# Nanobody mutations at the interface with Q6MZZ7

The starting design is a 126-residue nanobody that rests all three of its binding loops, CDR1 to CDR3, against its target, the protein with UniProt accession Q6MZZ7.

Target sequence: TFKDETFPAADSSIGQKLLQEKRLSNVIWKRPQDLPGGPPHFILDDISRFDIQQGGAADCWFLAALGSLTQNPQYRQKILMVQSFSHQYAGIFRFRFWQCGQWVEVVIDDRLPVQGDKCLFVRPRHQNQEFWPCLLEKAYAKLLGSYSDLHYGFLEDALVDLTGGVITNIHLHSSPVDLVKAVKTATKAGSLITCATPSGPTDTAQAMENGLVSLHAYTVTGAEQIQYRRGWEEIISLWNPWGWGEAEWRGRWSDGSQEWEETCDPRKSQLHKKREDGEFWMSCQDFQQKFIAMFICSEI

Starting nanobody: QVQLVESGGGLVQPGGSLRLSCAASGFTFSTYRSYTMGWFRQAPGQGLEAVAAISGSGGRTYYADSVKGRFTISRDNSKNTLYLQMNSLRAEDTAVYYCAAHPGYGSYYTELYDYWGQGTLVTVSS

All structures here are computed, and the effects on binding are estimates that no experiment has tested. Numbering is sequential along each chain and follows no antibody scheme. Residues belong to the binder unless marked as the target's.

CDR3 supplies much of the interface. Y105 nestles among target C60, W61, Y152, L155, L215 and H216. S107 and Y108 hydrogen-bond to an acidic helix, at target E156 and D157, while L112 lies against target H171, A293 and F295. CDR2 covers target F154, and CDR1 reaches the target loop from S199 to D203.

## F29S, M37L and G58Y

What happens when CDR1 loses a ring, CDR2 gains one and M37 becomes leucine? The candidate finishes level with the parent in the prediction and is set aside. G58 has no stable partner, whereas Y58 lies against target G15, K17 and S148 and bonds to the backbone of target Q16 and K17. Position 29 stays marginal and position 37 out of contact, so the added surface brings no net gain.

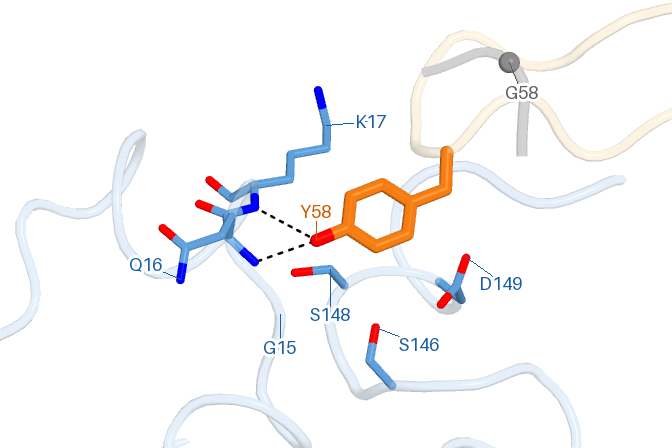
G58Y near target Q16, K17 and S148, with the old binder laid onto the new pose (old side chain gray, new orange, target blue). Throughout, dashed lines are the polar contacts of just the one model drawn; only those that persist from model to model count as bonds in the text.

## F29S and M37L

How do these two mutations fare without G58Y? The modelled interface probably deteriorates, and the parent stays. F29 grazes target P201, but S29 holds no lasting contact, nor does either residue at 37. Y58 may therefore have offset a cost in the previous candidate.

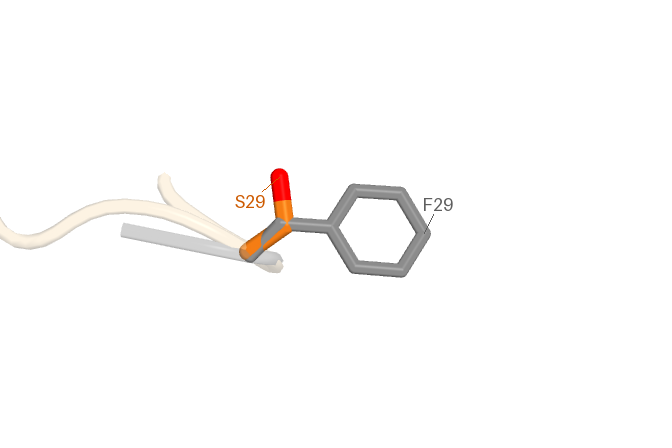
F29S, with no target residue near enough to draw.

## F29T, Y32F and M37L

What if M37L comes with threonine at 29 and the removal of Y32's hydroxyl? The prediction is essentially unchanged, and nothing is kept. T29 gives up the light touch on target P201, while positions 32 and 37 have no regular partner before or after.

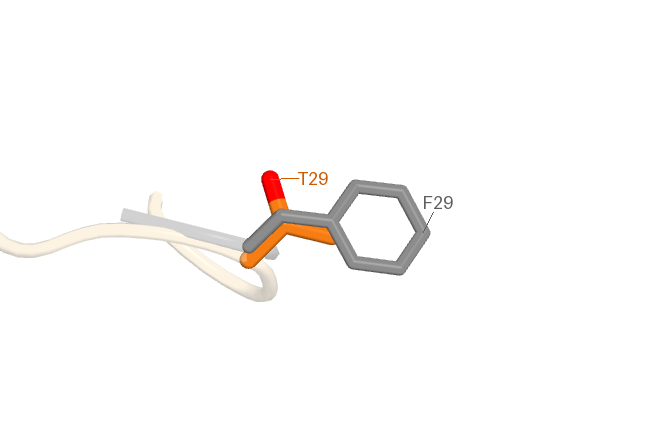
F29T, with no target residue within drawing range.

## T31R, M37L and G58Y

What does arginine at 31 do alongside M37L and G58Y? This candidate comes out far behind in the prediction and is dropped. Of the original residues, only T31 even brushes the target, at P201. The mutant cannot be placed reliably, so contacts cannot identify the cause.

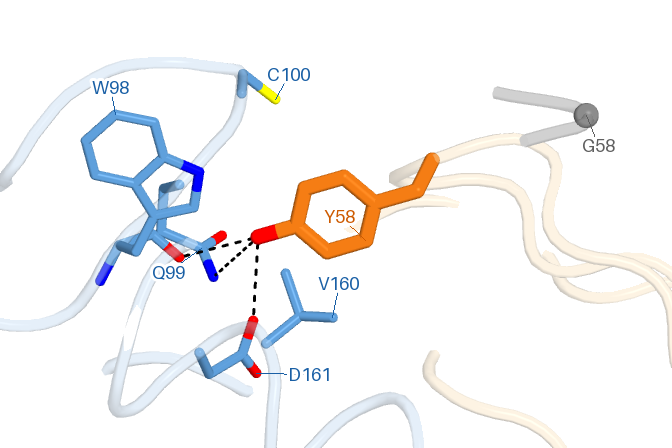
G58Y near target W98, Q99 and D161, with the old binder laid onto the new pose.

## T31R and S55T

And if T31R is paired with S55T in CDR2? The modelled interface improves greatly, making this the new parent. S55 only skims target Y152 and F154, whereas T55 settles against F154, plausibly because its extra methyl group suits the aromatic surface. R31, like T31, merely grazes target P201, but new hydrogen bonds join S30 to the target G200 backbone and the G104 backbone to target S199. Neither mutation can take sole credit.

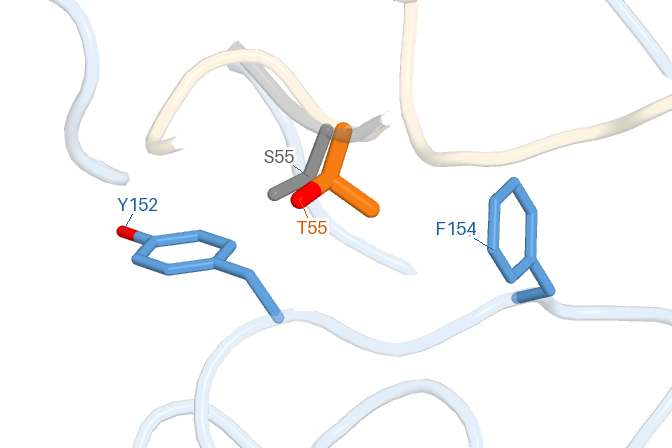
S55T beside target Y152 and F154.

## T55V

What follows from swapping T55's hydroxyl for a methyl group? The candidate probably falls behind in the prediction, so threonine stays. Valine contacts target Y152 as well as F154, and R33 gains a salt bridge to target D203. However, S30, S34 and R60 lose hydrogen bonds to target G200, S199 and D149, respectively. The hydroxyl may help seat the loops in a way that extra nonpolar contact cannot.

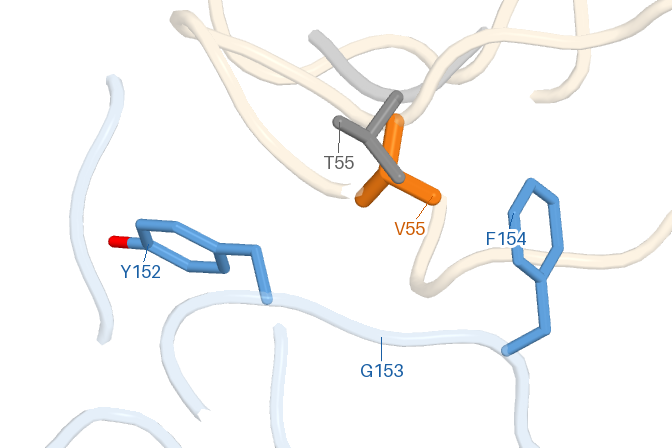
T55V beside target Y152, G153 and F154.

## G56H

Does replacing G56 with histidine matter? The modelled interface holds about even, and the parent is retained. Glycine has no persistent contact, while histidine reaches target Y152, D203 and L215 and bonds to the D203 backbone. Meanwhile R60 loses its hold on target D149 and G153, which may cancel the benefit.

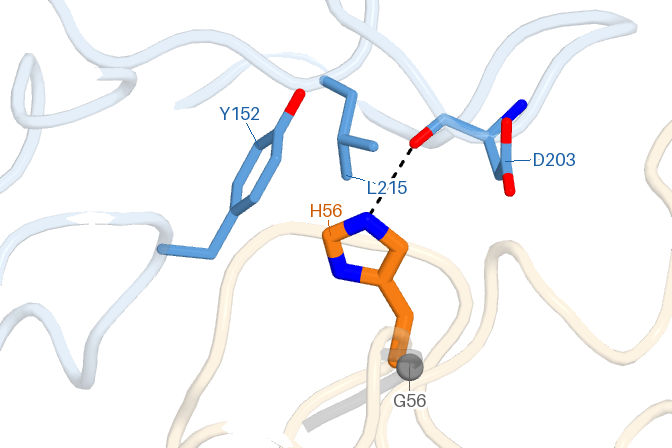
G56H among target Y152, D203 and L215.

## G56N

How does asparagine do at the same position? It comes out ahead in the prediction and joins the parent. N56 itself only brushes target Y152 and L215. Elsewhere, F29 settles against target P201, S34 gains a hydrogen bond to target S199 and T55 meets target Y152, although R60 loses its salt bridge to target D157. Asparagine tolerates many of the backbone shapes glycine adopts, so the benefit may come indirectly through loop positioning.

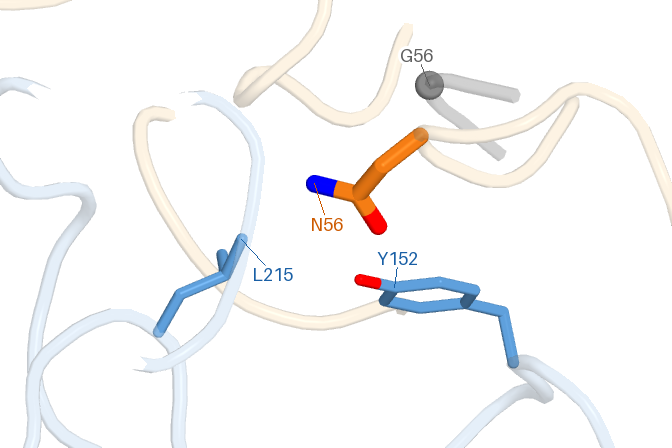
G56N near target Y152 and L215.

## N56H and L112M

What about histidine at 56 together with methionine at 112? The prediction shows no clear difference, so neither is adopted. H56 engages target Y152, D203 and L215 more closely than N56. M112 lies along target N169, I170 and H171, without leucine's contacts to target A293 and F295. F29 and T55 also lose some packing, suggesting an even trade.

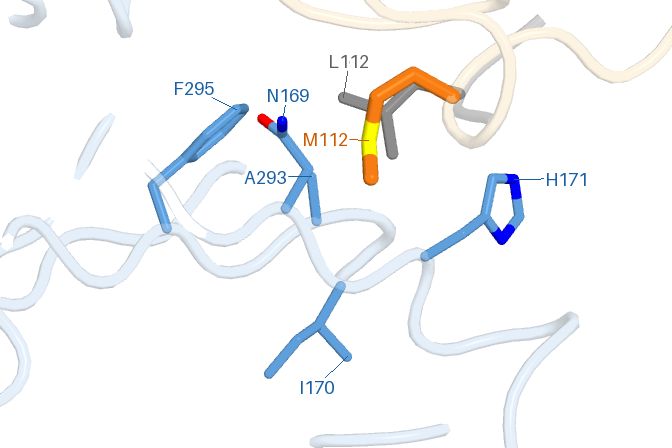
L112M near target N169, I170, H171, A293 and F295.

## S57Y, Y105T and S107V

What results from tyrosine at 57, threonine at 105 and valine at 107? The modelled interface deteriorates sharply, and the parent stands. In the parent, S57 touches target Y152, Y105 fills the pocket around target W61, and S107 bonds to target E156. The candidate has no dependable placement. Losing the pocket-filling ring or the hydroxyl at 107 could explain this, as could crowding at 57.

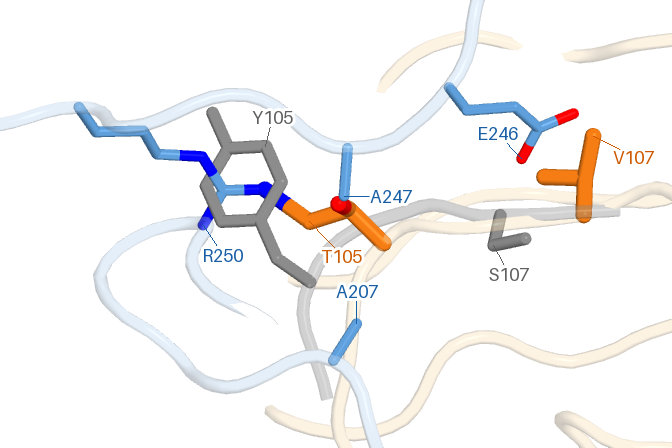
Y105T and S107V near target A207, E246 and R250, with the old binder laid onto the new pose.

## S34T and N56H

How does N56H behave with threonine at 34? This candidate roughly ties with the parent in the prediction and is not kept. T34 retains the backbone bond to target S199 and adds contact with target T202, but loses serine's other bond to S199. H56 again reaches target D203, while F29 slips off target G200 and P201. Gains and losses appear to balance.

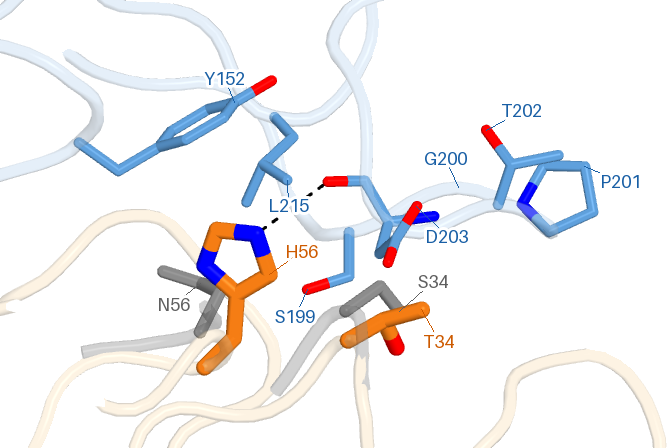
S34T and N56H near target Y152, S199, T202, D203 and L215.

## S107T and L112M

What if L112M is combined with threonine at 107? The modelled interface improves, and both mutations pass into the parent. T107 preserves serine's hydrogen bond to target E156. M112 keeps leucine's partners, target H171, A293 and F295, and adds target N169 and I170. The longer, flexible side chain may fit these strands better, though neither mutation is tested alone.

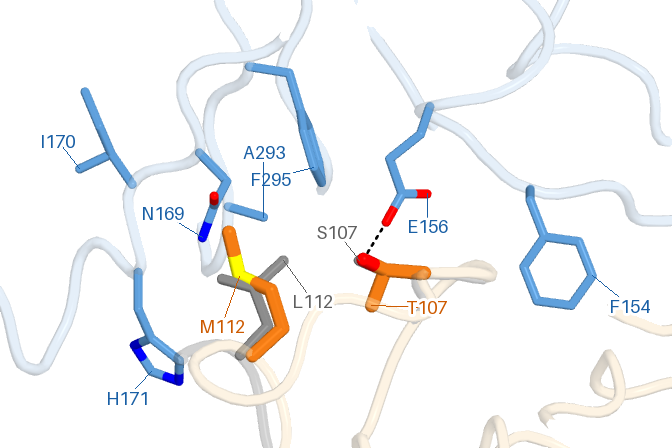
L112M and S107T near target E156, N169, H171 and F295.

## G58H and E111D

What comes of histidine at 58 and a shorter acid at 111? The prediction puts this candidate far behind, and it is discarded. In the parent, G58 makes no sustained contact and E111 only skims target N169 and H171. The mutant's placement is uncertain, and those sparse contacts do not explain so large a loss.

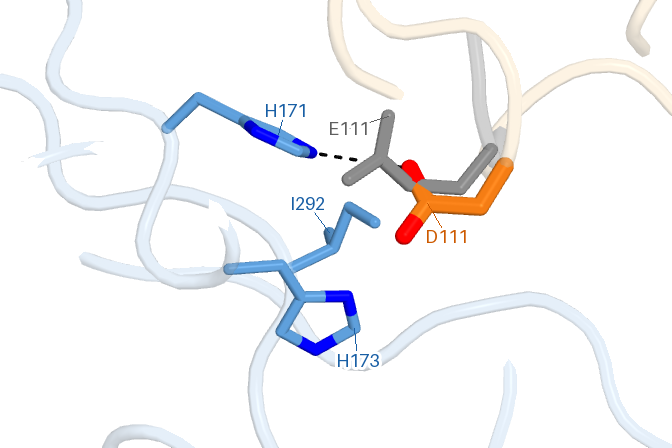
E111D near target H171, H173 and I292, with the old binder laid onto the new pose.

## T107I

How does isoleucine compare with threonine at 107? The modelled interface deteriorates severely, so T107 remains. Serine and threonine both hydrogen-bond to target E156, whereas the isoleucine candidate finds no convincing binding position. A larger, nonpolar side chain probably deprives the carboxylate of a partner and may also crowd it.

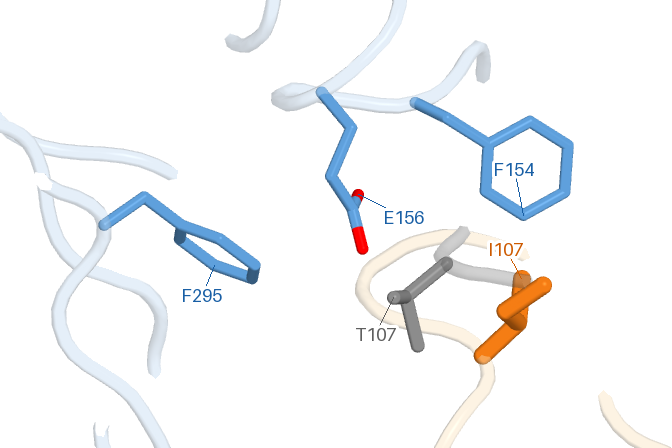
T107I near target F154, E156 and F295.

## S30Y

What does tyrosine do at position 30 of CDR1? It comes out behind in the prediction, and serine stays. S30 rests against target S199, while Y30 also reaches target G200 and bonds to the S199 backbone. Despite further new bonds elsewhere, R31 loses its salt bridge to target D203 and S34 a hydrogen bond to target S199. The ring may displace its neighbours.

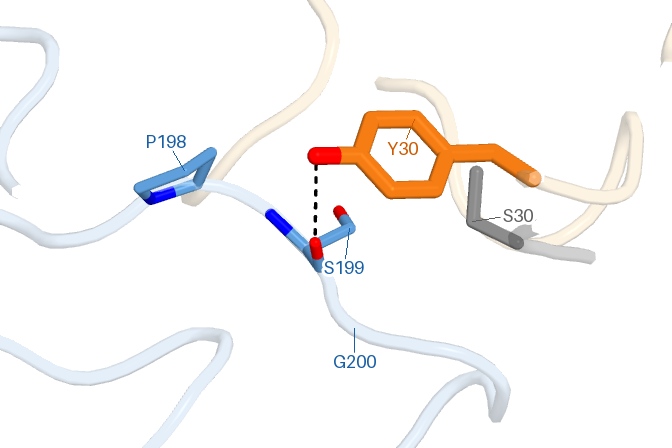
S30Y beside target P198, S199 and G200.

## The final design

The best design carries T31R, S55T, G56N, S107T and L112M. It comes out far ahead of the start in the prediction, with a confidently modelled interface.

Final nanobody: QVQLVESGGGLVQPGGSLRLSCAASGFTFSRYRSYTMGWFRQAPGQGLEAVAAITNSGGRTYYADSVKGRFTISRDNSKNTLYLQMNSLRAEDTAVYYCAAHPGYGTYYTEMYDYWGQGTLVTVSS

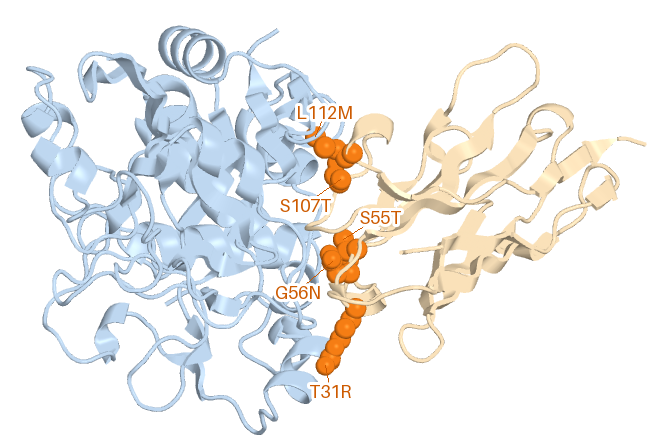
The final complex, with the target pale blue, the binder pale orange and the mutated side chains as orange spheres.

## What this target wants from a binder

The predictions favor a CDR3 that puts an aromatic ring at 105 in the pocket by target W61 and a small hydroxyl side chain at 107 beside target E156. Y108 and Y109, never varied, lie against the same acidic helix. Methionine at 112, together with T107, suits the strands around target H171.

In CDR2, they favor modest polar residues: threonine at 55 against target F154 and asparagine at 56 near target Y152. In the best model's CDR1, R31 and R33 pair with target D203, and serines at 30 and 34 meet target S199.

The predictions argue against isoleucine at 107, tyrosine at 30 and probably valine at 55. They also strongly disfavor the combinations T31R/M37L/G58Y, S57Y/Y105T/S107V and G58H/E111D. A larger side chain's new contacts should always be weighed against those its neighbours lose.